# Designing a minibinder for a Deinococcus autotransporter barrel

## How the starting design sits

The starting design is a 93-residue minibinder with one strand and two helices. Its target is an autotransporter outer membrane beta-barrel domain-containing protein from Deinococcus, possibly just one domain of it.

Target sequence: MRTNGLDAHVGSALLPIPFIGTVGIEAGAATSSAAGGLSEVRAGGTLRDLNLPFTGTDAFLSGGLAYHTAGNTNSGVGIYLEGGLRGPLVGPLGWRASVKTDTKSGLSAGAGLEVRF

Starting binder: HDDDDPSPGDPSIYVYFHFEDDHDAYIALRAMLDFVRFVKRRVKDQKAKVKKELEHASPDERKELEIQLKALDALEAFLSAMEEVLEEMLEAN

The predicted pose of the binder on its target:
Amino acid sequence: MRTNGLDAHVGSALLPIPFIGTVGIEAGAATSSAAGGLSEVRAGGTLRDLNLPFTGTDAFLSGGLAYHTAGNTNSGVGIYLEGGLRGPLVGPLGWRASVKTDTKSGLSAGAGLEVRF
Amino acid sequence: HDDDDPSPGDPSIYVYFHFEDDHDAYIALRAMLDFVRFVKRRVKDQKAKVKKELEHASPDERKELEIQLKALDALEAFLSAMEEVLEEMLEAN
């Protein structure tokens, strides 16, 4: 069974750590066709800028707490983990591809666009 | 927009896909666990380097290095929690 949804999030870089990456925070929300609307809100930390040399592409890891709304069998608070890659496209626009998992829901994969405001 | 800070962040739009094949889920979870373990090893190595640098740090350098060490400690705890969750999920499969 496949479900589709949209996810939006914002994040902020806080502290670069040499040889590791940049630690920051993020918050996001997602909809799901199965839930008929808002399915999840989350807040957590992120580690990014695990750069591939001279490519502009970096790896990232994120994790924290997620609240799952009605429309899911397991509504309530869970722990989410997300990992993936991001890179440039044009100007302020970039791409992101990731896999996310959660203690309250299954595994998902997604791709999307990132913009700086 | 802001000239001194990469925030307020990285807006994005995702399309979710739910995995229906236990084999495919195992591979993805295994890859995530391996990546978390790799980063955790790197964090441990970096902690050792920062502790060694603190032995020779000037007063100005010391404050920055202590902040980094605290961040590395928190990051290691975070990665350990991720590792535990992923190990439990893999065991259930």

The binder's strand, residues 9 to 18, slots between two target strands, making backbone hydrogen bonds to Asp7 and Gly11 on one and to the stretch from Ala109 to Val115 on the other. The helices rest on a largely hydrophobic target surface that includes Ile17, Ile20, Leu47, Leu61 and Leu81.

All structures and binding effects here are model predictions, so experiments might show something different. Each candidate is made from, and compared with, the best design so far, called the parent. Substitutions are always in the binder.

## The strand and its flanking loops

If the binder carries Asp3Tyr/Tyr14Thr, does its binding get stronger? Yes, it is predicted to, and this candidate becomes the parent. Position 3 makes no steady contact with either residue. Tyr14 hydrogen-bonds to target Glu82 and Arg96, whereas Thr14 does so to target His9 and Glu114, and its backbone partner changes from target Asp7 to His9. The pose shifts, and binder Asp10 loses its salt bridges. Threonine's preference for strands may help, though neither substitution is tested alone.

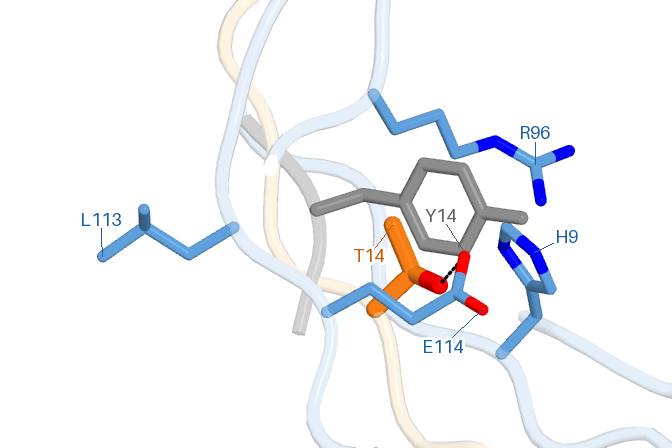
Tyr14Thr near target His9, Arg96 and Glu114, with the old binder laid onto the new pose (old side chain gray, new one orange, target residues blue). Only one of the repeated predictions is pictured each time, with dashes for its possible hydrogen bonds; the text follows the consensus of the predictions, so the two can differ.

Does Phe17Glu tend to improve or spoil binding? It tends to spoil it, according to the prediction. Phe17 lies against target Leu6. Glu17 instead forms a salt bridge with target Arg2, and its backbone partner moves from target Ala111 to Ala109 as the pose shifts. The new charge pair apparently does not make up for losing a nonpolar side chain.

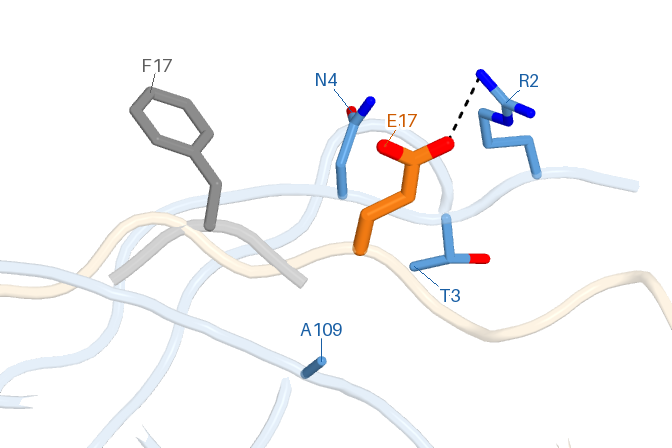
Phe17Glu near target Arg2, Asn4 and Ala109, with the old binder laid onto the new pose.

Is Phe17Trp/Gln46Leu a gain-of-affinity pair? No, predicted affinity falls sharply. In the parent, binder Phe17 touches target Leu6, and Gln46 on the first helix touches target Phe19 and Ile20. The candidate cannot be placed reliably, so its contacts are unknown. Tryptophan may be too bulky for the strand, but the loss of polar Gln46 could also matter.

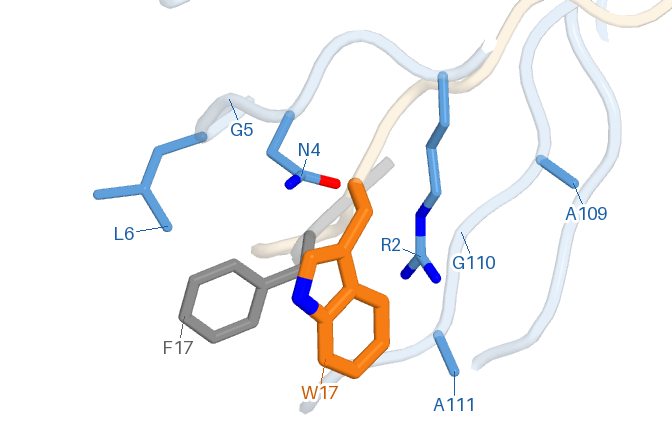
Phe17Trp with target Gly5, Leu6 and Ala111.

How does Glu20Ile change the interaction? It is expected to weaken it. Glu20, in the loop after the binder's strand, hydrogen-bonds to target Thr3, both backbone to backbone and through a side chain. With isoleucine, no dependable pose emerges. A hydrocarbon side chain cannot hydrogen-bond, which may leave this end of the strand less well anchored.

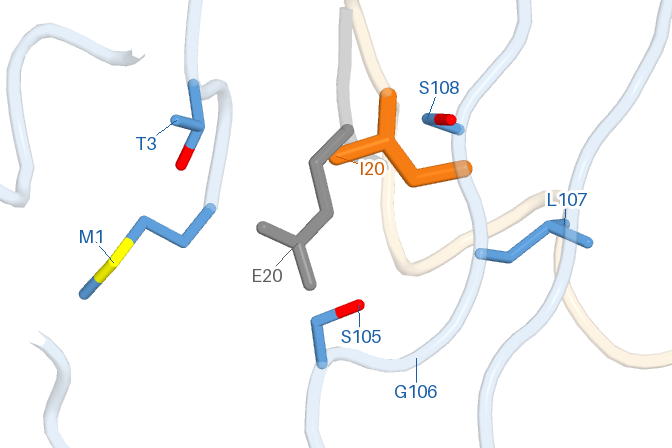
Glu20Ile with target Met1, Thr3 and Ser105.

## Helix contacts and strand pairing

With Arg42Leu/Ala71Glu, would the binder hold the target more tightly? No, modelled binding becomes much weaker. In the parent, Arg42 on the first helix hydrogen-bonds to the backbone of target Phe19, and Ala71 on the second sits against target Ile17. The candidate's placement is uncertain. Leucine cannot make that hydrogen bond and glutamate puts a charge beside a hydrophobic residue, so either could contribute.

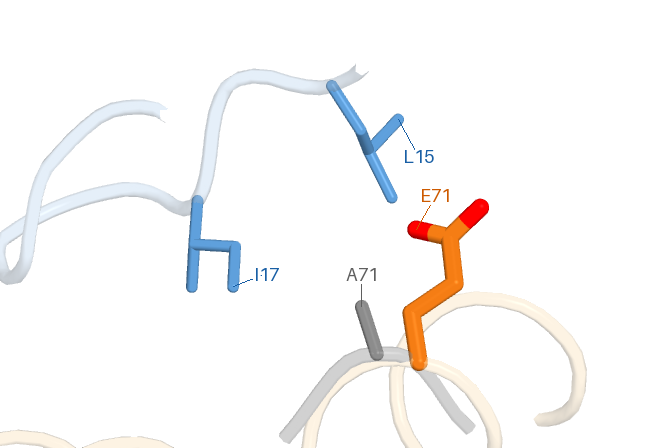
Ala71Glu near target Leu15 and Ile17, with the candidate laid onto the parent's pose.

Does Pro11Glu/Val43Met help or harm binding? The prediction is that it harms it. Binder Pro11 rests on target Phe117 and Val43 on target Ile20, both nonpolar contacts, and the candidate has no trustworthy pose. A charge beside the aromatic ring is a plausible cause, as is crowding by the longer methionine.

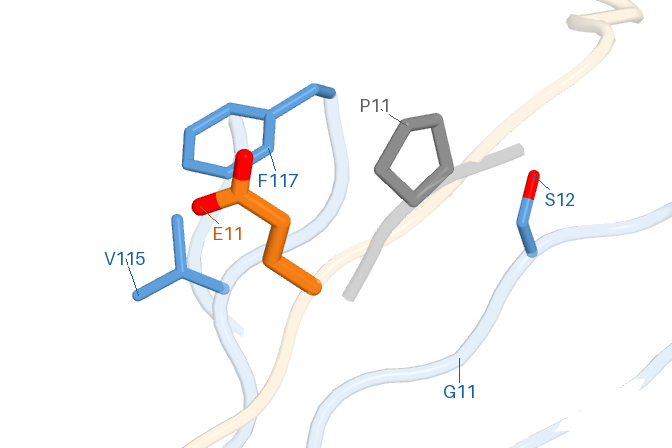
Pro11Glu near target Val115 and Phe117, with the candidate laid onto the parent's pose.

Does Phe17Ile/Ile67Ser raise affinity? No, computed affinity drops. Binder Ile17 pairs with the backbone of target Ala109 but lacks phenylalanine's contact with target Leu6. On the second helix, Ser67 gives up the contact that Ile67 makes with target Leu15. Both changes remove nonpolar packing, and their effects cannot be separated.

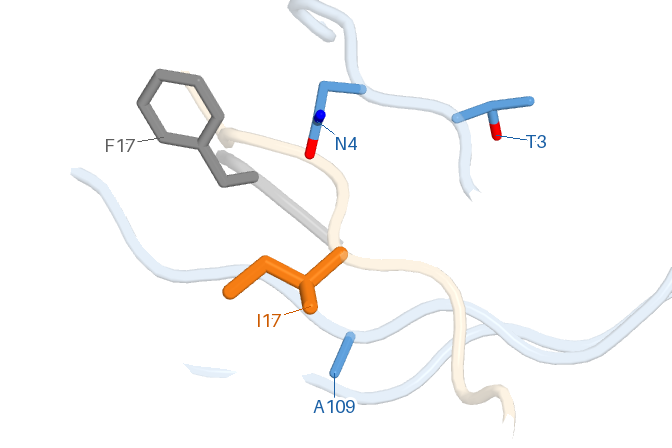
Phe17Ile near target Thr3, Asn4 and Ala109, with the old binder laid onto the new pose.

What does Asp10Glu/Pro11Val/Ser12Ala/Tyr16His do to the interaction? It is predicted to strengthen it, and all four substitutions carry forward. The pose shifts again. Where the binder's Asp10 offers a backbone hydrogen bond to target Arg48, the longer Glu10 forms salt bridges with target Arg48, Arg86 and Arg96, despite the like charge of target Glu114 nearby.

Binder Val11 keeps proline's contact with target Phe117 and adds one with Val10. Ala12 fits against target His9, Arg96 and Glu114, and position 16 changes its backbone partner from target Asp7 to Gly5. Charge matching probably helps, as may replacing proline, which lacks the backbone NH used in strand pairing, but the gain belongs to the set.

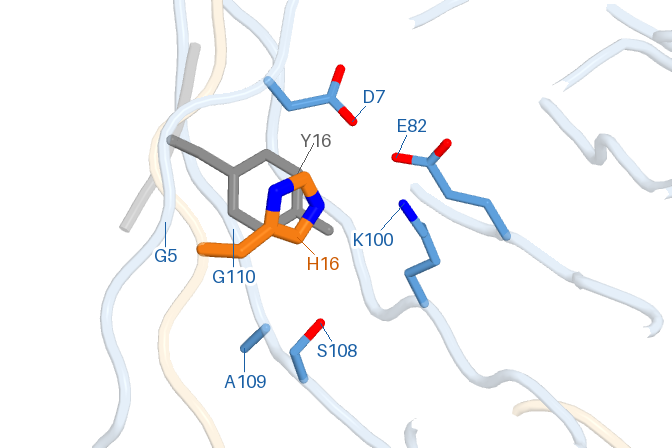
Tyr16His near target Gly5, Asp7 and Ser108, with the old binder laid onto the new pose.

## The helical face and the ends of the strand

If the binder carries Phe35Glu/Arg42Glu, does binding strengthen? No, it is predicted to weaken greatly. On the first helix, Phe35 covers target Ala59 and Leu61, while Glu35 keeps only Leu61. Glu42 loses arginine's hydrogen bond to the target Phe19 backbone and only grazes target Ile20. Other helix contacts with target Ile17, Pro18 and Phe19 also disappear. This nonpolar surface seems a poor match for the added carboxylates.

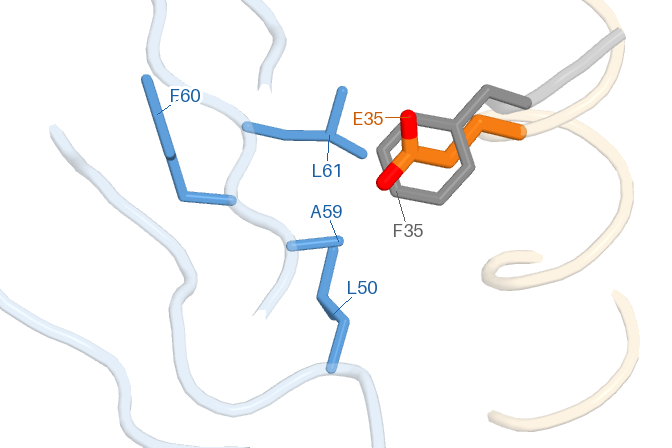
Phe35Glu with target Leu50, Ala59 and Leu61.

Is His18Lys likely to improve or spoil binding? It seems to do neither in the model, so the parent stays. His18, at the end of the binder's strand, touches target Ser105 and hydrogen-bonds to the target Leu107 backbone. Lys18 only brushes the nearby residues, which suggests that histidine's contacts are dispensable.

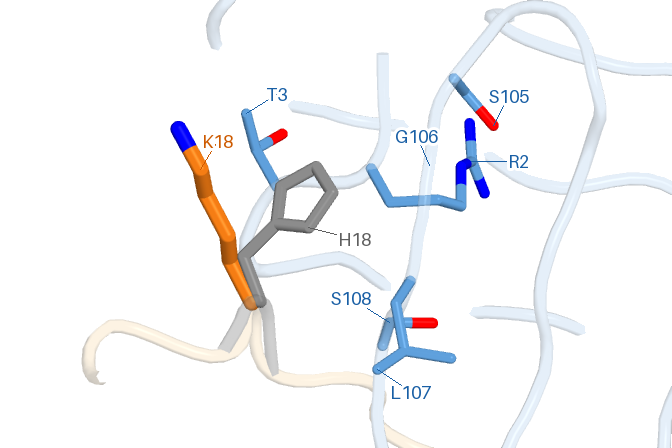
His18Lys with target Arg2, Ser105 and Leu107.

Is Phe78Trp a gain-of-affinity substitution? Yes, predicted affinity improves, and this is the new parent. Phe78, on the second helix, touches target Gly63. Trp78 spreads across target Gly45, Thr46, Leu47, Leu61, Ser62 and Gly63, and hydrogen-bonds to the Gly63 backbone. Glycines have no side chain, so they probably leave room for the larger ring and expose backbone to its NH. The gain can be assigned to this substitution alone.

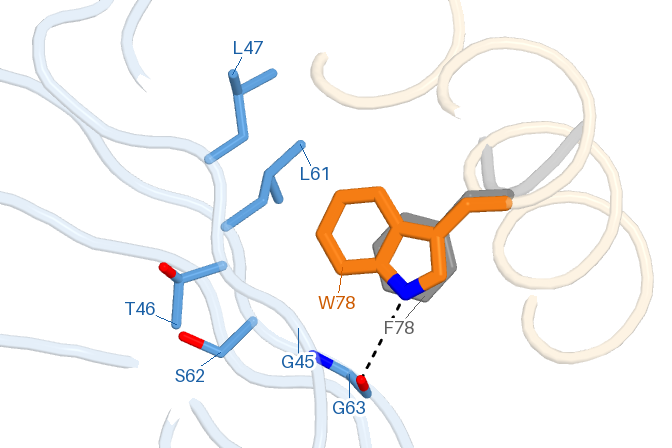
Phe78Trp with target Gly45, Leu47, Leu61 and Gly63.

How would Pro8Ala/Ile13Leu/Phe19Trp/Arg42Asn change the interaction? It likely would not, as computed binding is similar, and the set is dropped. Binder Ala8 adds a backbone hydrogen bond to target Phe117, Leu13 keeps its pairing with target Leu113, and Trp19 covers the same target patch as phenylalanine, around Val99 and Leu107. Asn42 loses the hydrogen bond to target Phe19. Unless the other changes compensate, that bond is not essential, and its loss alone would not explain the earlier results at binder position 42.

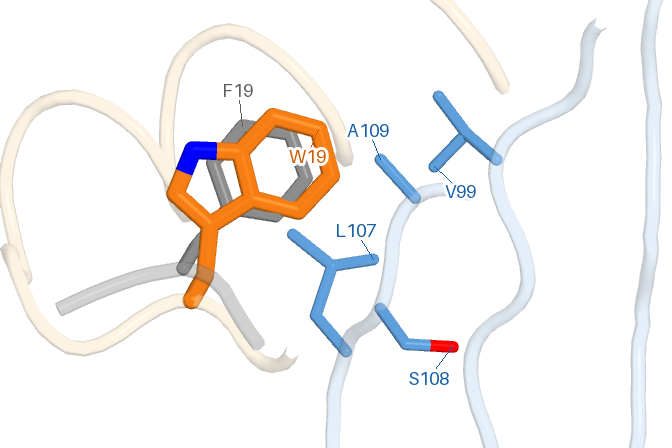
Phe19Trp with target Val99, Leu107, Ser108 and Ala109.

Would Met82Gln make the binder grip more tightly? No, predicted binding stays about the same. Met82, on the second helix, touches target Leu61 and Leu81, and Gln82 retains only Leu81. Even beside these leucines, a neutral polar side chain appears acceptable.

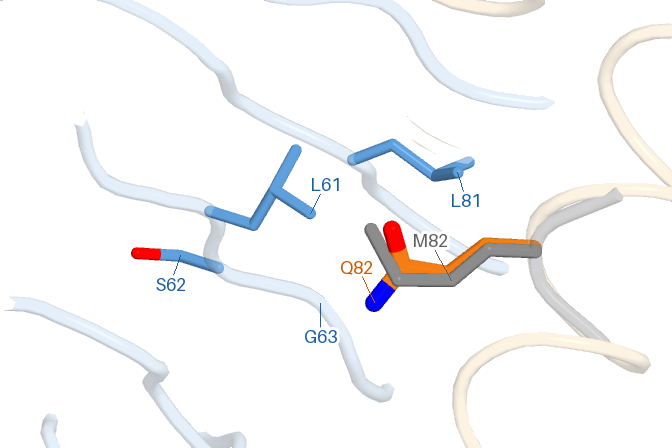
Met82Gln with target Leu61 and Leu81.

## Packing along the strand and helices

Does Ala12Lys/Leu75Phe tend to help or hurt binding? It is predicted to hurt it badly. In the parent, binder Ala12 sits against target His9 and Glu114, and Leu75 on the second helix meets target Leu47. The candidate yields no reliable pose. Lysine might seem a good partner for target Glu114, but target Arg96 is also near, and either enlarged side chain could overfill its site.

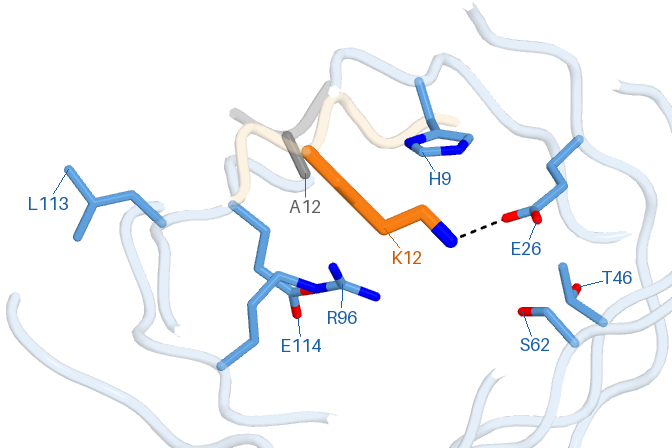
Ala12Lys with target His9, Arg96 and Glu114.

Does Phe19Ile/Leu29Arg increase affinity? Yes, modelled affinity rises, and the pair joins the parent. In the binder's loop, Ile19 keeps its backbone pairing with target Leu107 but gives up phenylalanine's contacts with target Val99 and Ala109. On the first helix, Arg29 turns leucine's packing against target Thr101 into a hydrogen bond while still touching target Leu107. Arginine's long stem and polar tip may suit this mixed surface, though neither change is isolated.

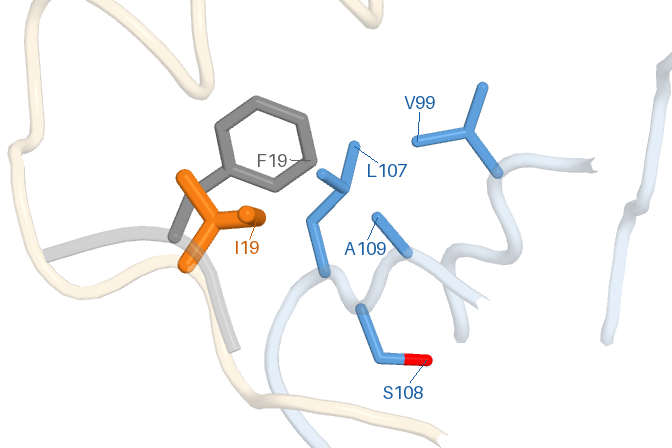
Phe19Ile with target Val99, Leu107 and Ala109.

What effect does Ala28Ile/Glu88Asp have on the interaction? Little is expected, so the parent remains. On the first helix, Ile28 keeps alanine's contact with target Leu107 and also reaches target Val99. Binder position 88 has no lasting contact with either acid. The extra packing brings no evident benefit.

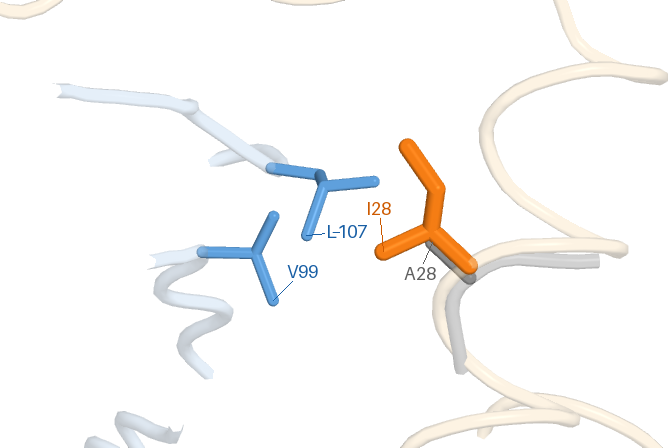
Ala28Ile with target Val99 and Leu107.

If the binder carries His16Tyr/Phe17Met, is binding stronger? No, it is predicted to stay about level. Binder Tyr16 keeps histidine's hydrogen bonds to target Gly5 and Thr31 and touches more of the target, including Asp7 and Ala30. Met17 keeps the backbone pairing with target Ala109 but loses phenylalanine's contact with target Asn4. A flexible nonpolar residue thus seems tolerable at position 17, at least beside Tyr16.

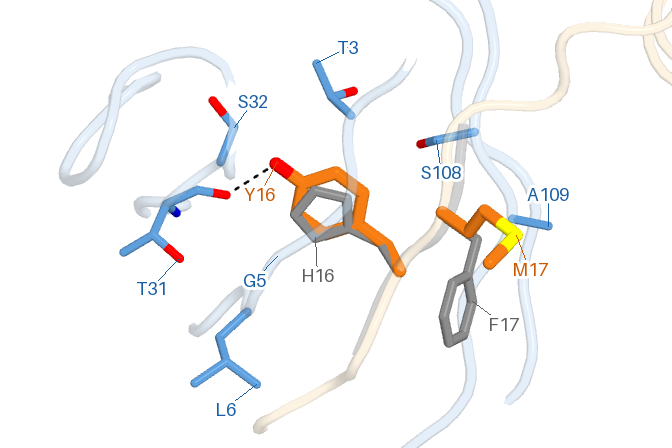
His16Tyr/Phe17Met with target Gly5, Leu6, Thr31 and Ala109.

Does Gly9Lys improve binding or spoil it? Neither, by the prediction. At the start of the binder's strand, Lys9 keeps glycine's backbone hydrogen bond with target Phe117 and also leans on that residue, while binder Val11 loses touch with target Val10. The backbone probably matters more here than the side chain.

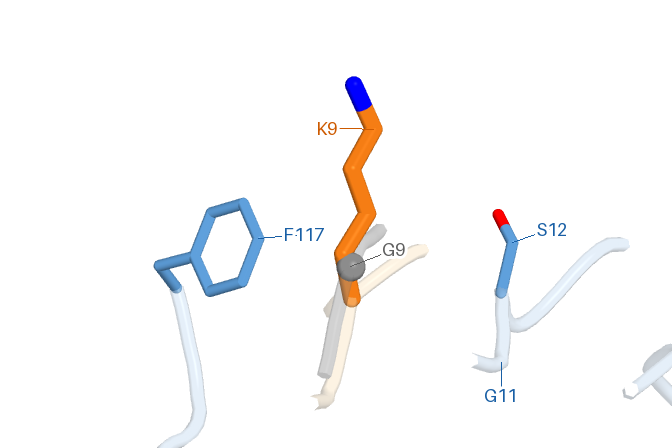
Gly9Lys with target Gly11, Ser12 and Phe117.

Is Met82Ala a gain-of-affinity substitution? No, predicted affinity is essentially unchanged. Like glutamine, binder Ala82 keeps target Leu81 and loses Leu61. Binder Trp78 also loses target Leu47, with no apparent cost. Both replacements suggest that methionine's longer reach adds little.

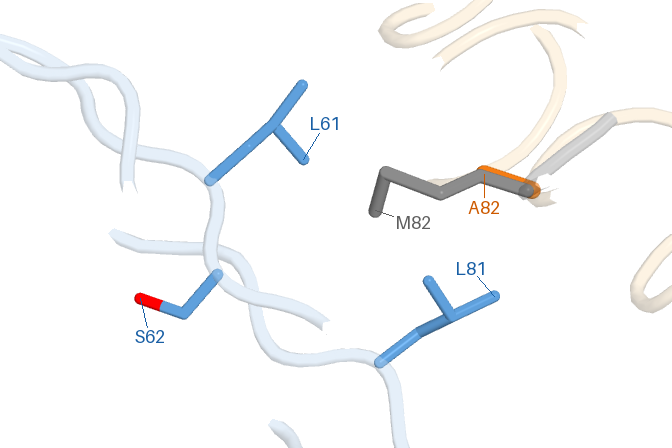
Met82Ala with target Leu61, Ser62 and Leu81.

## The resulting complex

The best design overall is the parent formed by Phe19Ile/Leu29Arg. It carries Asp3Tyr/Asp10Glu/Pro11Val/Ser12Ala/Tyr14Thr/Tyr16His/Phe19Ile/Leu29Arg/Phe78Trp and is predicted to bind far better than the start, with a confidently modelled interface. Binder Tyr3, which at first makes no steady contact, now lies against target Pro88 and Pro92 and hydrogen-bonds to target Glu114.

Final binder: HDYDDPSPGEVAITVHFHIEDDHDAYIARRAMLDFVRFVKRRVKDQKAKVKKELEHASPDERKELEIQLKALDALEAWLSAMEEVLEEMLEAN

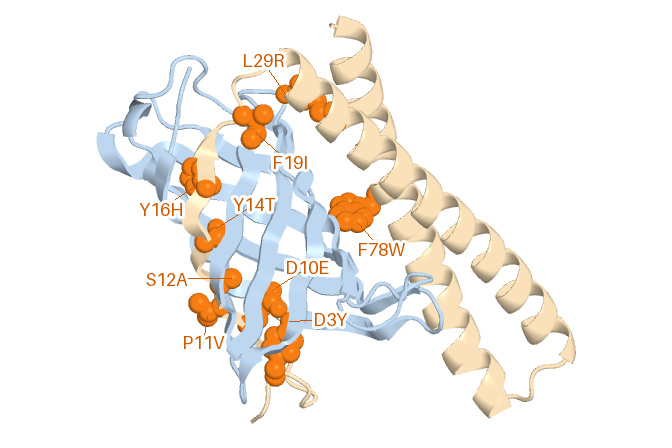
The whole final complex, with the target pale blue, the binder pale orange and side chains that differ from the start as orange spheres.

## What this target wants from a binder

The predictions favor a strand that pairs along both edges, with target residues 3 to 11 on one side and 107 to 117 on the other. In the binder, they favor glutamate at 10 facing the target's arginines, a nonpolar residue at 11, a small one at 12, threonine at 14, and phenylalanine or perhaps methionine at 17. In the following loop, they favor isoleucine at 19 and glutamate over isoleucine at 20.

On the binder's helices, the clearest predicted gain is tryptophan at 78, over target Gly45 and Gly63. The favored design also keeps nonpolar residues at 35, 43, 67, 71 and 75, and has arginine at 29 beside target Thr101. Binder positions 9, 18, 28 and 82 tolerate the alternatives tried.

The predictions disfavor glutamate at binder position 17. Less certainly, because these changes come in pairs, they disfavor acids facing nonpolar surface at 11, 35 and 71, and extra bulk at 12, 17 and 75. Much of this advice rests on grouped substitutions, and all of it awaits experiment.